Designing a minibinder against a putative integron gene cassette protein

The target is a bacterial putative integron gene cassette protein, with the sequence: MTEGWLDDNYLILFDEHEVQAASDRYRIADWLPGYRVIGLWGWDDLVVCDSLTRVFTVPTVPIDSEYLAPFELPVGPSLKTDPRYTGRVKWYVKPVVFGGDPAIEENISWISLDHHAELVVWWNTRYRQIKNGGKS

The starting minibinder has the sequence: SARETYERMLEEGASEDEIVEFLRPVFEKFFADIGLGEPESEETIRYMLRGNERRQIIILLDLADEIAEQ

Folding the sequences together gives this model.
């Protein structure tokens, strides 16, 4: 795993051997079939690629194809390391789409990647339930 | 749709105050309908409009439109 600042945005990129485990932890196949999770951009977005190796960002909540945006991976990135954030991910305790206030510190936490993936899965399950009126 | 109205307001150069007046009742109804949490305050909505959180506004409006169609 490579991580650090690319200008003003924090980038996390999984090594090739980590991509399948990350994709499984985020359950990407449930939300975006045919995609793999290759990293995180600005903590709020997953970096994903499709079967044609095209790269996109998508919000962690919601992971929905409607919100995919083309993303250019940096070539040979020179990331600035930051010990304050190494191995940590910013998480809105209550996601903004569900009424969380992004401006208050009480709604911001710094968590492990494993915990982040669990929360992303939980909230995307809630998102789908609401979007489908409780139908699965 | 609420999303289409919001996007039209942006295209027409509606003021932040006009956009907030539109968004607030939409969010109030949405959160009442789903029974989860409380809508963002006017101050929070202005914060979202001024920053990179505009995408979250779109997502909220899309979900509100989806619920209204149920």
């Amino acid at each position: 795993m490579t991580e650090g600042w690319l200008d003003d945005n924090y980038l996390i990129l999984f090594d090739e051997h980590e991509v399948q485990a990350a994709s499984d932890r985020y359950r990407i196949a449930d939300w975006l079939p045919g995609y793999r999770v290759i990293g995180l951009w600005g903590w709020d977005d997953l970096v994903v690629c499709d079967s044609l190796t095209r790269v996109f960002t998508v919000p962690t909540v919601p992971i929905d194809s409607e919100y995919l945006a083309p993303f250019e991976l940096p070539v040979g990135p020179s990331l600035k390391t930051d010990p304050r954030y190494t191995g940590r991910v910013k998480w809105y305790v209550k996601p903004v789409v569900f009424g969380g206030d992004p401006a208050i510190e009480e709604n911001i936490s710094w968590i492990s990647l494993d915990h982040h993936a669990e929360l992303v899965v939980w909230w995307n399950t809630r998102y789908r339930q609401i979007k489908n009126g409780g139908k699965s | 749709s609420a999303r289409e109205t919001y996007e039209r307001m942006l295209e027409e150069g509606a003021s932040e105050d006009e956009i907030v007046e539109f968004l607030r009742p939409v969010f109030e109804k949405f959160f009442a309908d789903i029974g989860l949490g409380e809508p963002e305050s006017e101050e929070t909505i202005r914060y979202m409009l001024r920053g990179n959180e505009r995408r979250q506004i779109i997502i909220l409006l899309d979900l509100a439109d989806e619920i209204a169609e149920q």

All structures and shifts in binding described here are computed predictions rather than measurements.

The first trial changes the starting binder by I34T/Q56D, and the result is predicted to bind better. In helix 2, the smaller T34 only grazes target R126 and I130, whereas isoleucine rested against I130. In helix 4, D56 lies against target V96, as glutamine did. Binder L36 gains a backbone hydrogen bond to target K94 and contact with I130, so the benefit may come from a better seated loop, though neither change can be credited alone. This design becomes the parent, the running best on which changes are made and against which they are judged.

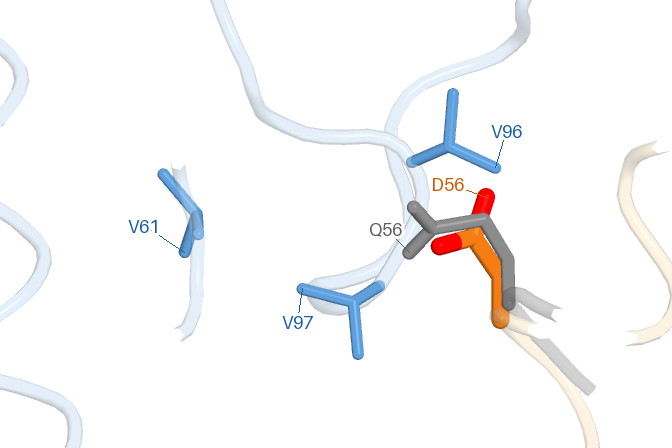
Binder Q56D beside target V61, V96 and V97, with the old side chain gray, the new one orange and target residues blue. Dashes in these pictures mark polar contacts in a single prediction; the description keeps to bonds found in a majority of the models.

With Y47S/D56I, predicted binding is far weaker. In the parent, binder Y47 in helix 3 covers target P102 and A103, and binder D56 meets target V96. The variant cannot be placed reliably on the target, so its contacts are unknown. Serine plausibly gives up the broad surface that an aromatic ring offers a proline, but losing the aspartate may matter too. The parent is kept.

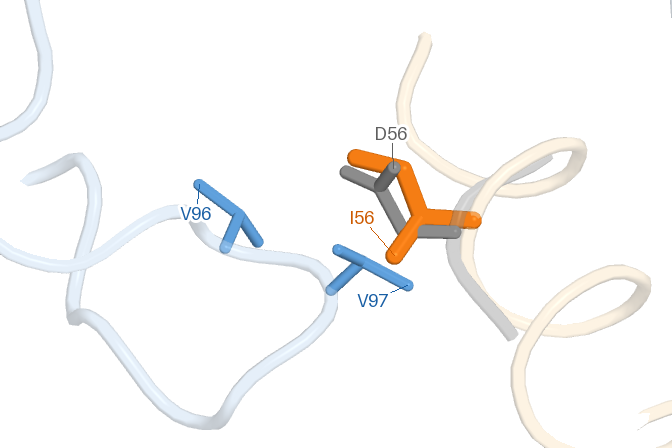
Binder D56I with target V96 and V97.

The next trial, D56G/E66R, is computed to be strongly unfavorable and is discarded. Binder R66 lies along target K131, as glutamate did, but now puts a positive charge beside another. Binder G56 loses target V96 and only brushes V97, while binder Y47 loses target A103. Charge repulsion and glycine's tendency to loosen a helix are both reasonable explanations.

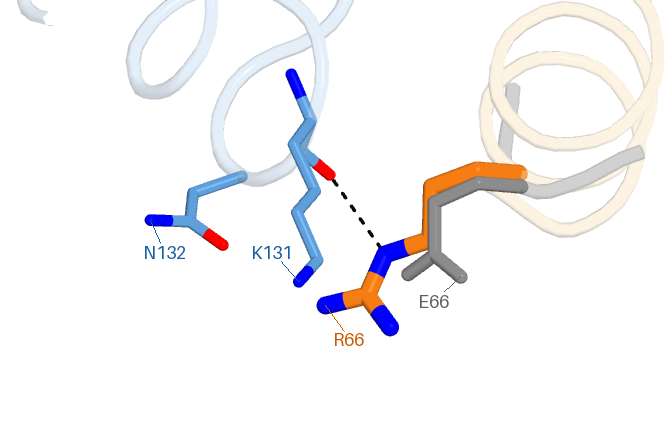
Binder E66R near target K131 and N132.

Predicted affinity decreases sharply with R55G/D62A. In the parent, R55 forms a salt bridge with target D45 and leans on P59, while binder D62 hydrogen bonds to target Y67, close to the like charge of target E66. No dependable bound structure emerges for the variant. Neither new side chain can make those polar bonds, so helix 4 probably loses its anchorage. The parent stays.

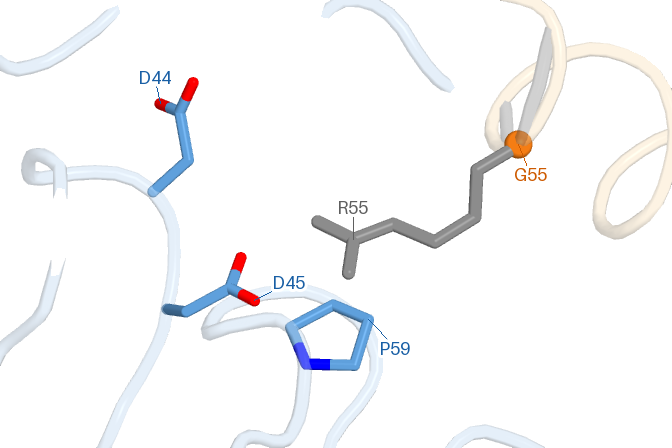
Binder R55G, with the variant overlaid on the parent's pose, beside target D44, D45 and P59.

The variant F30N/F31K/E38L/I67L is predicted to bind worse. Binder F31 had nestled against target F98 and G99, and binder I67 against target I130, but neither replacement holds a lasting contact. Binder position 30 has none before or after, and position 38 stays marginal. The binder's loop also rearranges its contacts: G37 gains backbone hydrogen bonds with target V97 and G99, while binder L36 loses its bond to target K94. The lost hydrophobic contacts may outweigh the gains, and all four changes are dropped.

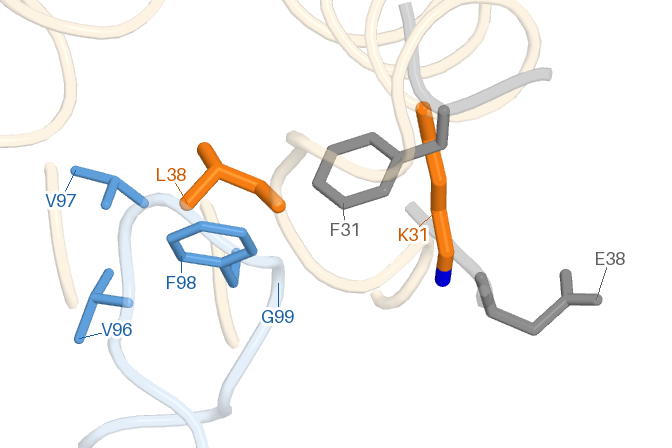
Binder F31K and E38L alongside target V96, V97, F98 and G99.

For L36T/G37Y, predicted binding is weaker. Binder L36 had fitted against target F98 and I130 and bonded through its backbone to K94, and the short, polar T36 keeps none of this. Binder Y37 reaches target K94, F98 and W123, where glycine only skimmed K94. The added ring apparently cannot stand in for a long hydrophobic side chain at 36, or the loop may need glycine's flexibility. The parent is unchanged.

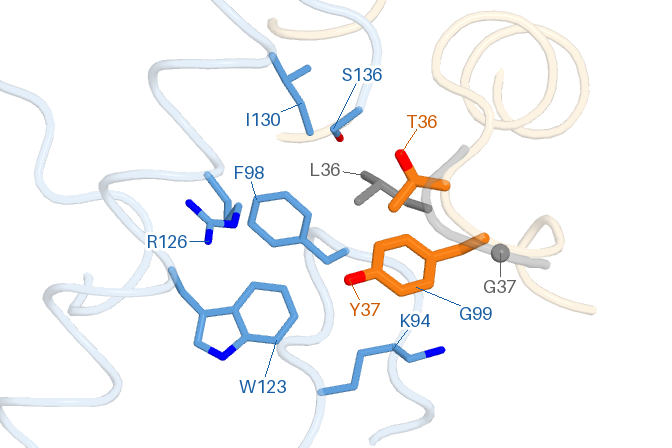
Binder L36T and G37Y among target K94, F98, W123, R126 and I130.

The single change E53R greatly increases predicted affinity. Binder E53, in the loop before helix 4, made only faint contact with target Y92, V96 and P102, and in the starting design it sat near the negatively charged target D44. Arginine forms a salt bridge with D44 and settles against V96. Farther off, binder T34 gains a backbone hydrogen bond to target R126, and binder L63 reaches target F98. The gain belongs to this one change, most likely because it answers an acidic patch with a positive charge. The variant becomes the parent.

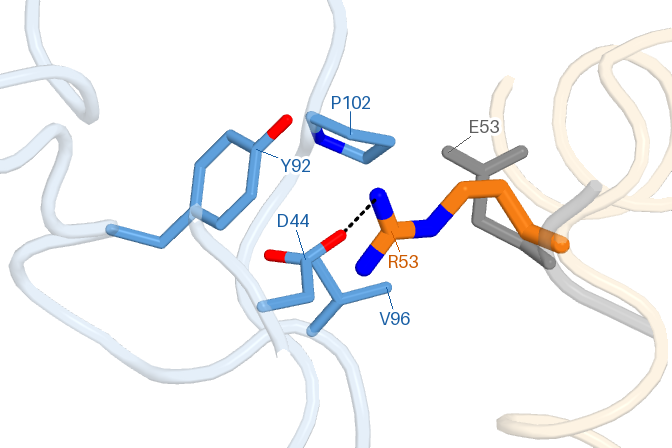
Binder E53R with target D44, Y92, V96 and P102.

L60M leaves predicted binding about the same. Leucine and methionine both rest on target V97, suggesting that either supplies enough hydrophobic surface there. Binder T34 loses its bond to target R126, and binder R53 and L63 lose touch with target V96 and F98 respectively. That these losses cost no evident ground supports the salt bridge as the main benefit of R53. The parent keeps L60.

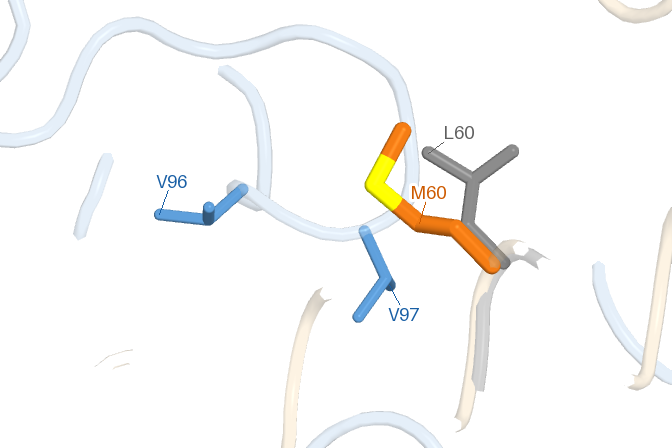
Binder L60M next to target V96 and V97.

The pair E40P/T44A is predicted to be harmless, with no real gain. Binder E40 had hydrogen bonded to the backbone of target G99, and binder T44 to target D101, while proline and alanine hardly reach these partners. Elsewhere, binder F30 picks up target I130 and binder T34 loses its bond to target R126. The hydrogen bonds at 40 and 44 may be worth little, as is common where water can take their place. Neither change is carried forward.

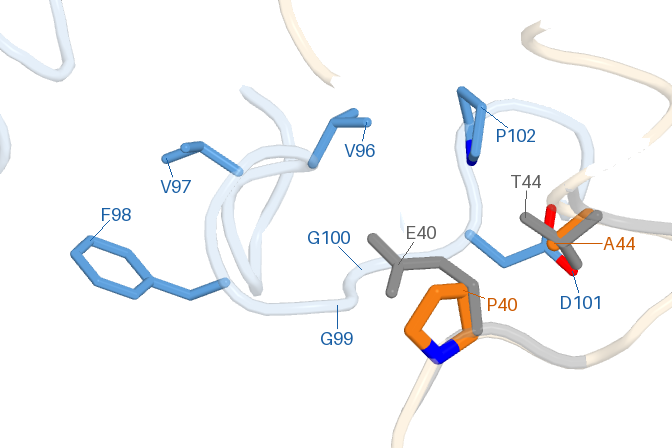
Binder E40P and T44A along the target loop from V96 to P102.

Predicted affinity decreases with E38P/L63I. Binder E38 had a backbone hydrogen bond to target K94, which the more constrained proline does not keep. Binder I63 still meets target F98 and Y127 but loses leucine's contact with K131. Isoleucine branches closer to the backbone, which may suit this helical site less well, although either change could be responsible. The parent is retained.

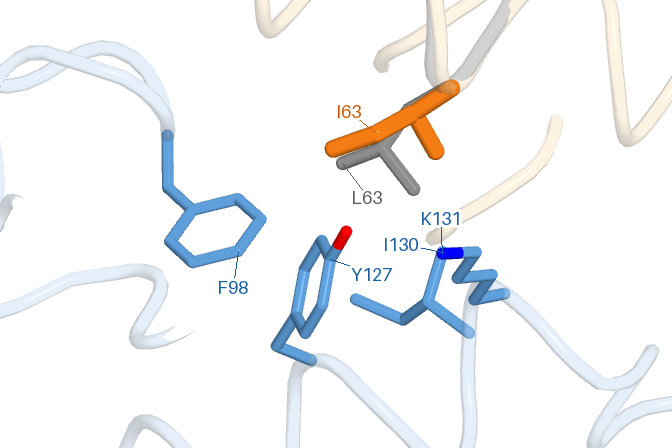
Binder L63I among target F98, Y127, I130 and K131.

T44I/R53E/D56K/L63W is predicted to be very harmful, and the variant has no trustworthy placement on the target. It removes the threonine that bonded to target D101 and reverses the charge that paired with target D44. It also puts lysine where binder D56 met target V96 and V97, and a bulky tryptophan where binder L63 fitted among target F98, Y127 and K131. Given the effect of E53R alone, undoing it probably explains part of the loss. The set is discarded.

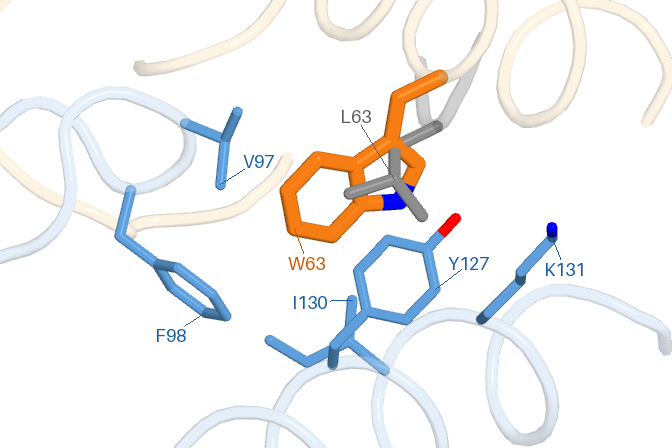
Binder L63W with target V97, F98, Y127, I130 and K131.

With L36M/I67V, the design is predicted to bind better. Binder M36 keeps the backbone bond to target K94 and the contacts with F98 and I130, and it also reaches W123. The shorter V67 largely withdraws from target I130, which binder F30 now contacts. A long, flexible methionine is well suited to lying among aromatic rings and is a plausible source of the gain, but the two changes are not tested apart. Both pass into the new parent.

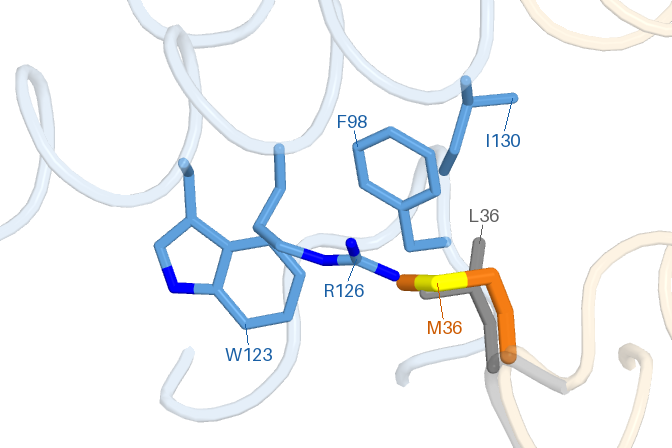
Binder L36M beside target F98, W123, R126 and I130.

The combination T44Y/Y47I/I59P/D62E is computed to be highly unfavorable. In the parent, T44 bonds to target D101 and Y47 covers target P102 and A103. Binder I59 sits among target P62, Y67 and V97, and binder D62 bonds to that same Y67. The variant's bound position is too uncertain to show new contacts. Proline inside helix 4 is a natural suspect, since it interrupts helical hydrogen bonding, but the other changes may contribute. The parent stands.

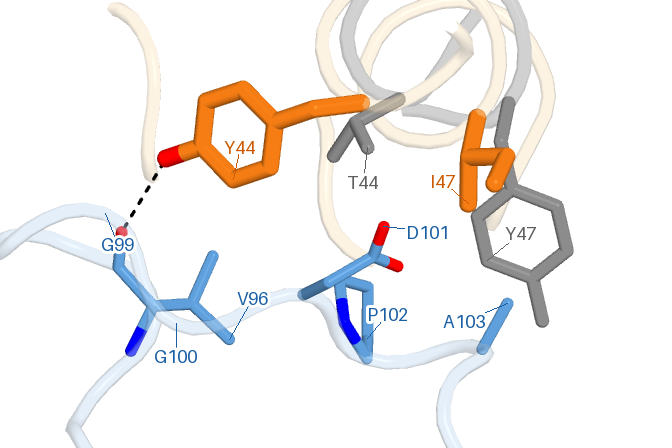
Binder T44Y and Y47I near target G99, G100, D101, P102 and A103.

On its own, E40P is computed to be neutral. Proline stays in contact with target G99 but gives up glutamate's hydrogen bond to its backbone. As with E40P/T44A, this suggests that the bond is dispensable and that this loop position tolerates a rigid residue. The parent keeps E40.

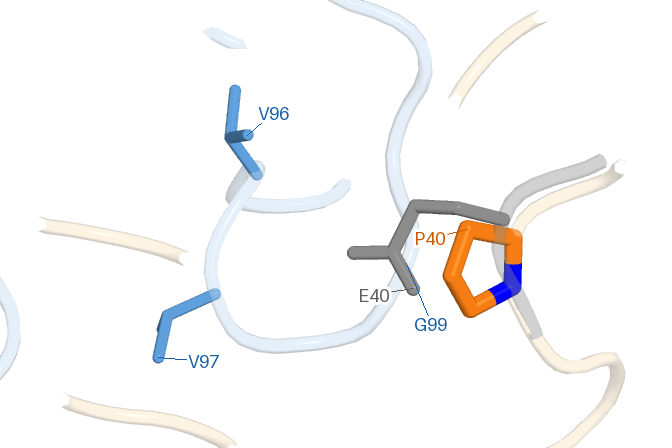
Binder E40P with target V96, V97 and G99.

Predicted affinity is essentially unchanged by A14R/I58V. Neither binder position, 14 in a loop or 58 in helix 4, holds a consistent contact with the target before or after, which probably explains the indifference. The changes are not adopted.

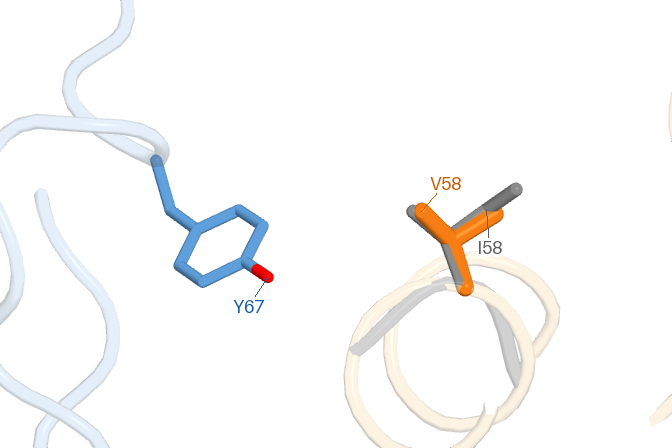
Binder I58V and target Y67.

D56Q/V67F makes predicted binding much weaker. Binder Q56 touches target V96 just as aspartate did, and the large F67 lies against target G133 rather than I130. Binder R53 gains a hydrogen bond to target Y92, but binder M36 loses target W123 and binder L63 loses target F98 and I130. The ring may nudge helix 4 out of its seat. Alternatively, aspartate may simply suit position 56 better, though its contacts do not show why. The parent remains.

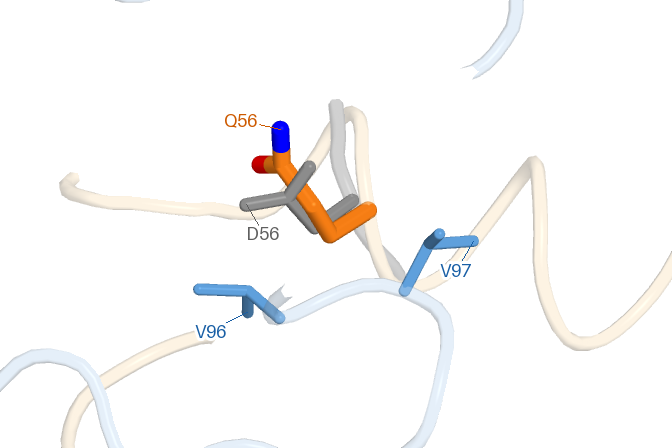
Binder D56Q beside target V96 and V97.

The set F30L/E40H/T44H/D62N is predicted to be helpful. Binder H40 hydrogen bonds to the backbone of target V96 instead of G99, while still touching G99. Binder H44 trades the bond to target D101 for one to the G100 backbone, and spreads over G100, D101 and P102. Binder N62 keeps the bond to target Y67 and adds one to target E66, as a neutral amide can donate to a carboxylate that aspartate would repel. Binder L30 gives up target I130, which binder T34 now contacts, and binder R53 bonds to target Y92. Some hydrophobic contacts fade, including that of binder M36 with target W123. Better polar matching may explain the gain, though no change is isolated, and all four enter the parent.

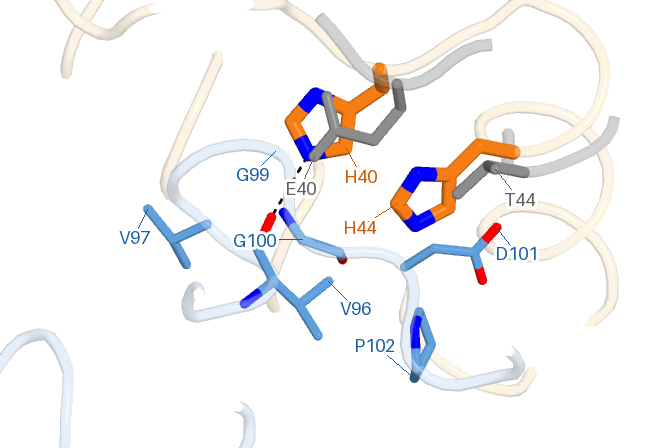
Binder T44H and E40H along target V96, V97, G99, G100, D101 and P102.

With E38D/R55Y, the design is predicted to bind worse. Binder D38 preserves the backbone bond to target K94, whereas binder Y55 loses both arginine's salt bridge with target D45 and its contact with P59. The bonds from binder R53 to target Y92 and from binder N62 to target E66 also disappear. Losing the arginine is the likelier cause, and the parent is kept.

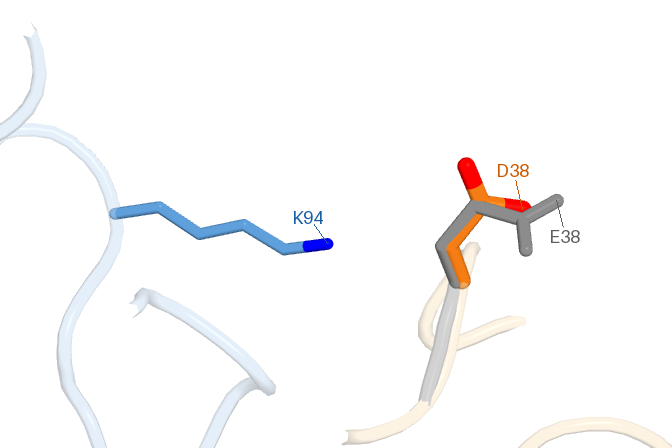
Binder E38D next to target K94.

The best design overall carries F30L/I34T/L36M/E40H/T44H/E53R/Q56D/D62N/I67V and is predicted to bind far better than the starting one, with a confidently modelled interface. Its sequence is: SARETYERMLEEGASEDEIVEFLRPVFEKLFADTGMGEPHSEEHIRYMLRGNRRRDIIILLNLADEVAEQ

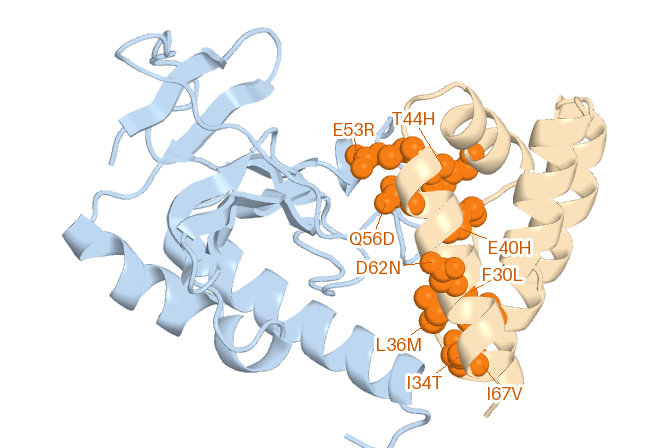
The whole final complex, with the target pale blue, the binder pale orange and side chains that differ from the start as orange spheres.

Against this target, the predictions favor arginines at binder positions 53 and 55, paired with target D44 and D45. The evidence is clearest for R53, the only gain traced to a single change. They also favor hydrophobic side chains around target V97, F98 and I130: an aromatic ring at binder position 31, methionine or leucine at 36, isoleucine at 59, leucine or methionine at 60, and leucine at 63. Binder Y47 adds a ring against target P102.

On the less certain evidence of combined changes, the predictions favor binder histidines at 40 and 44 that bond to the target's loop backbone, a neutral amide at 62 facing target E66 and Y67, and modest side chains at 34 and 67. Aspartate appears preferred at binder position 56, since every variant that replaces it fares far worse, though always alongside other changes. They argue against giving the binder a negative charge at 53, an uncharged residue at 55, a polar side chain at 31 or 36, a large ring at 63 or 67, or glycine or proline within helix 4.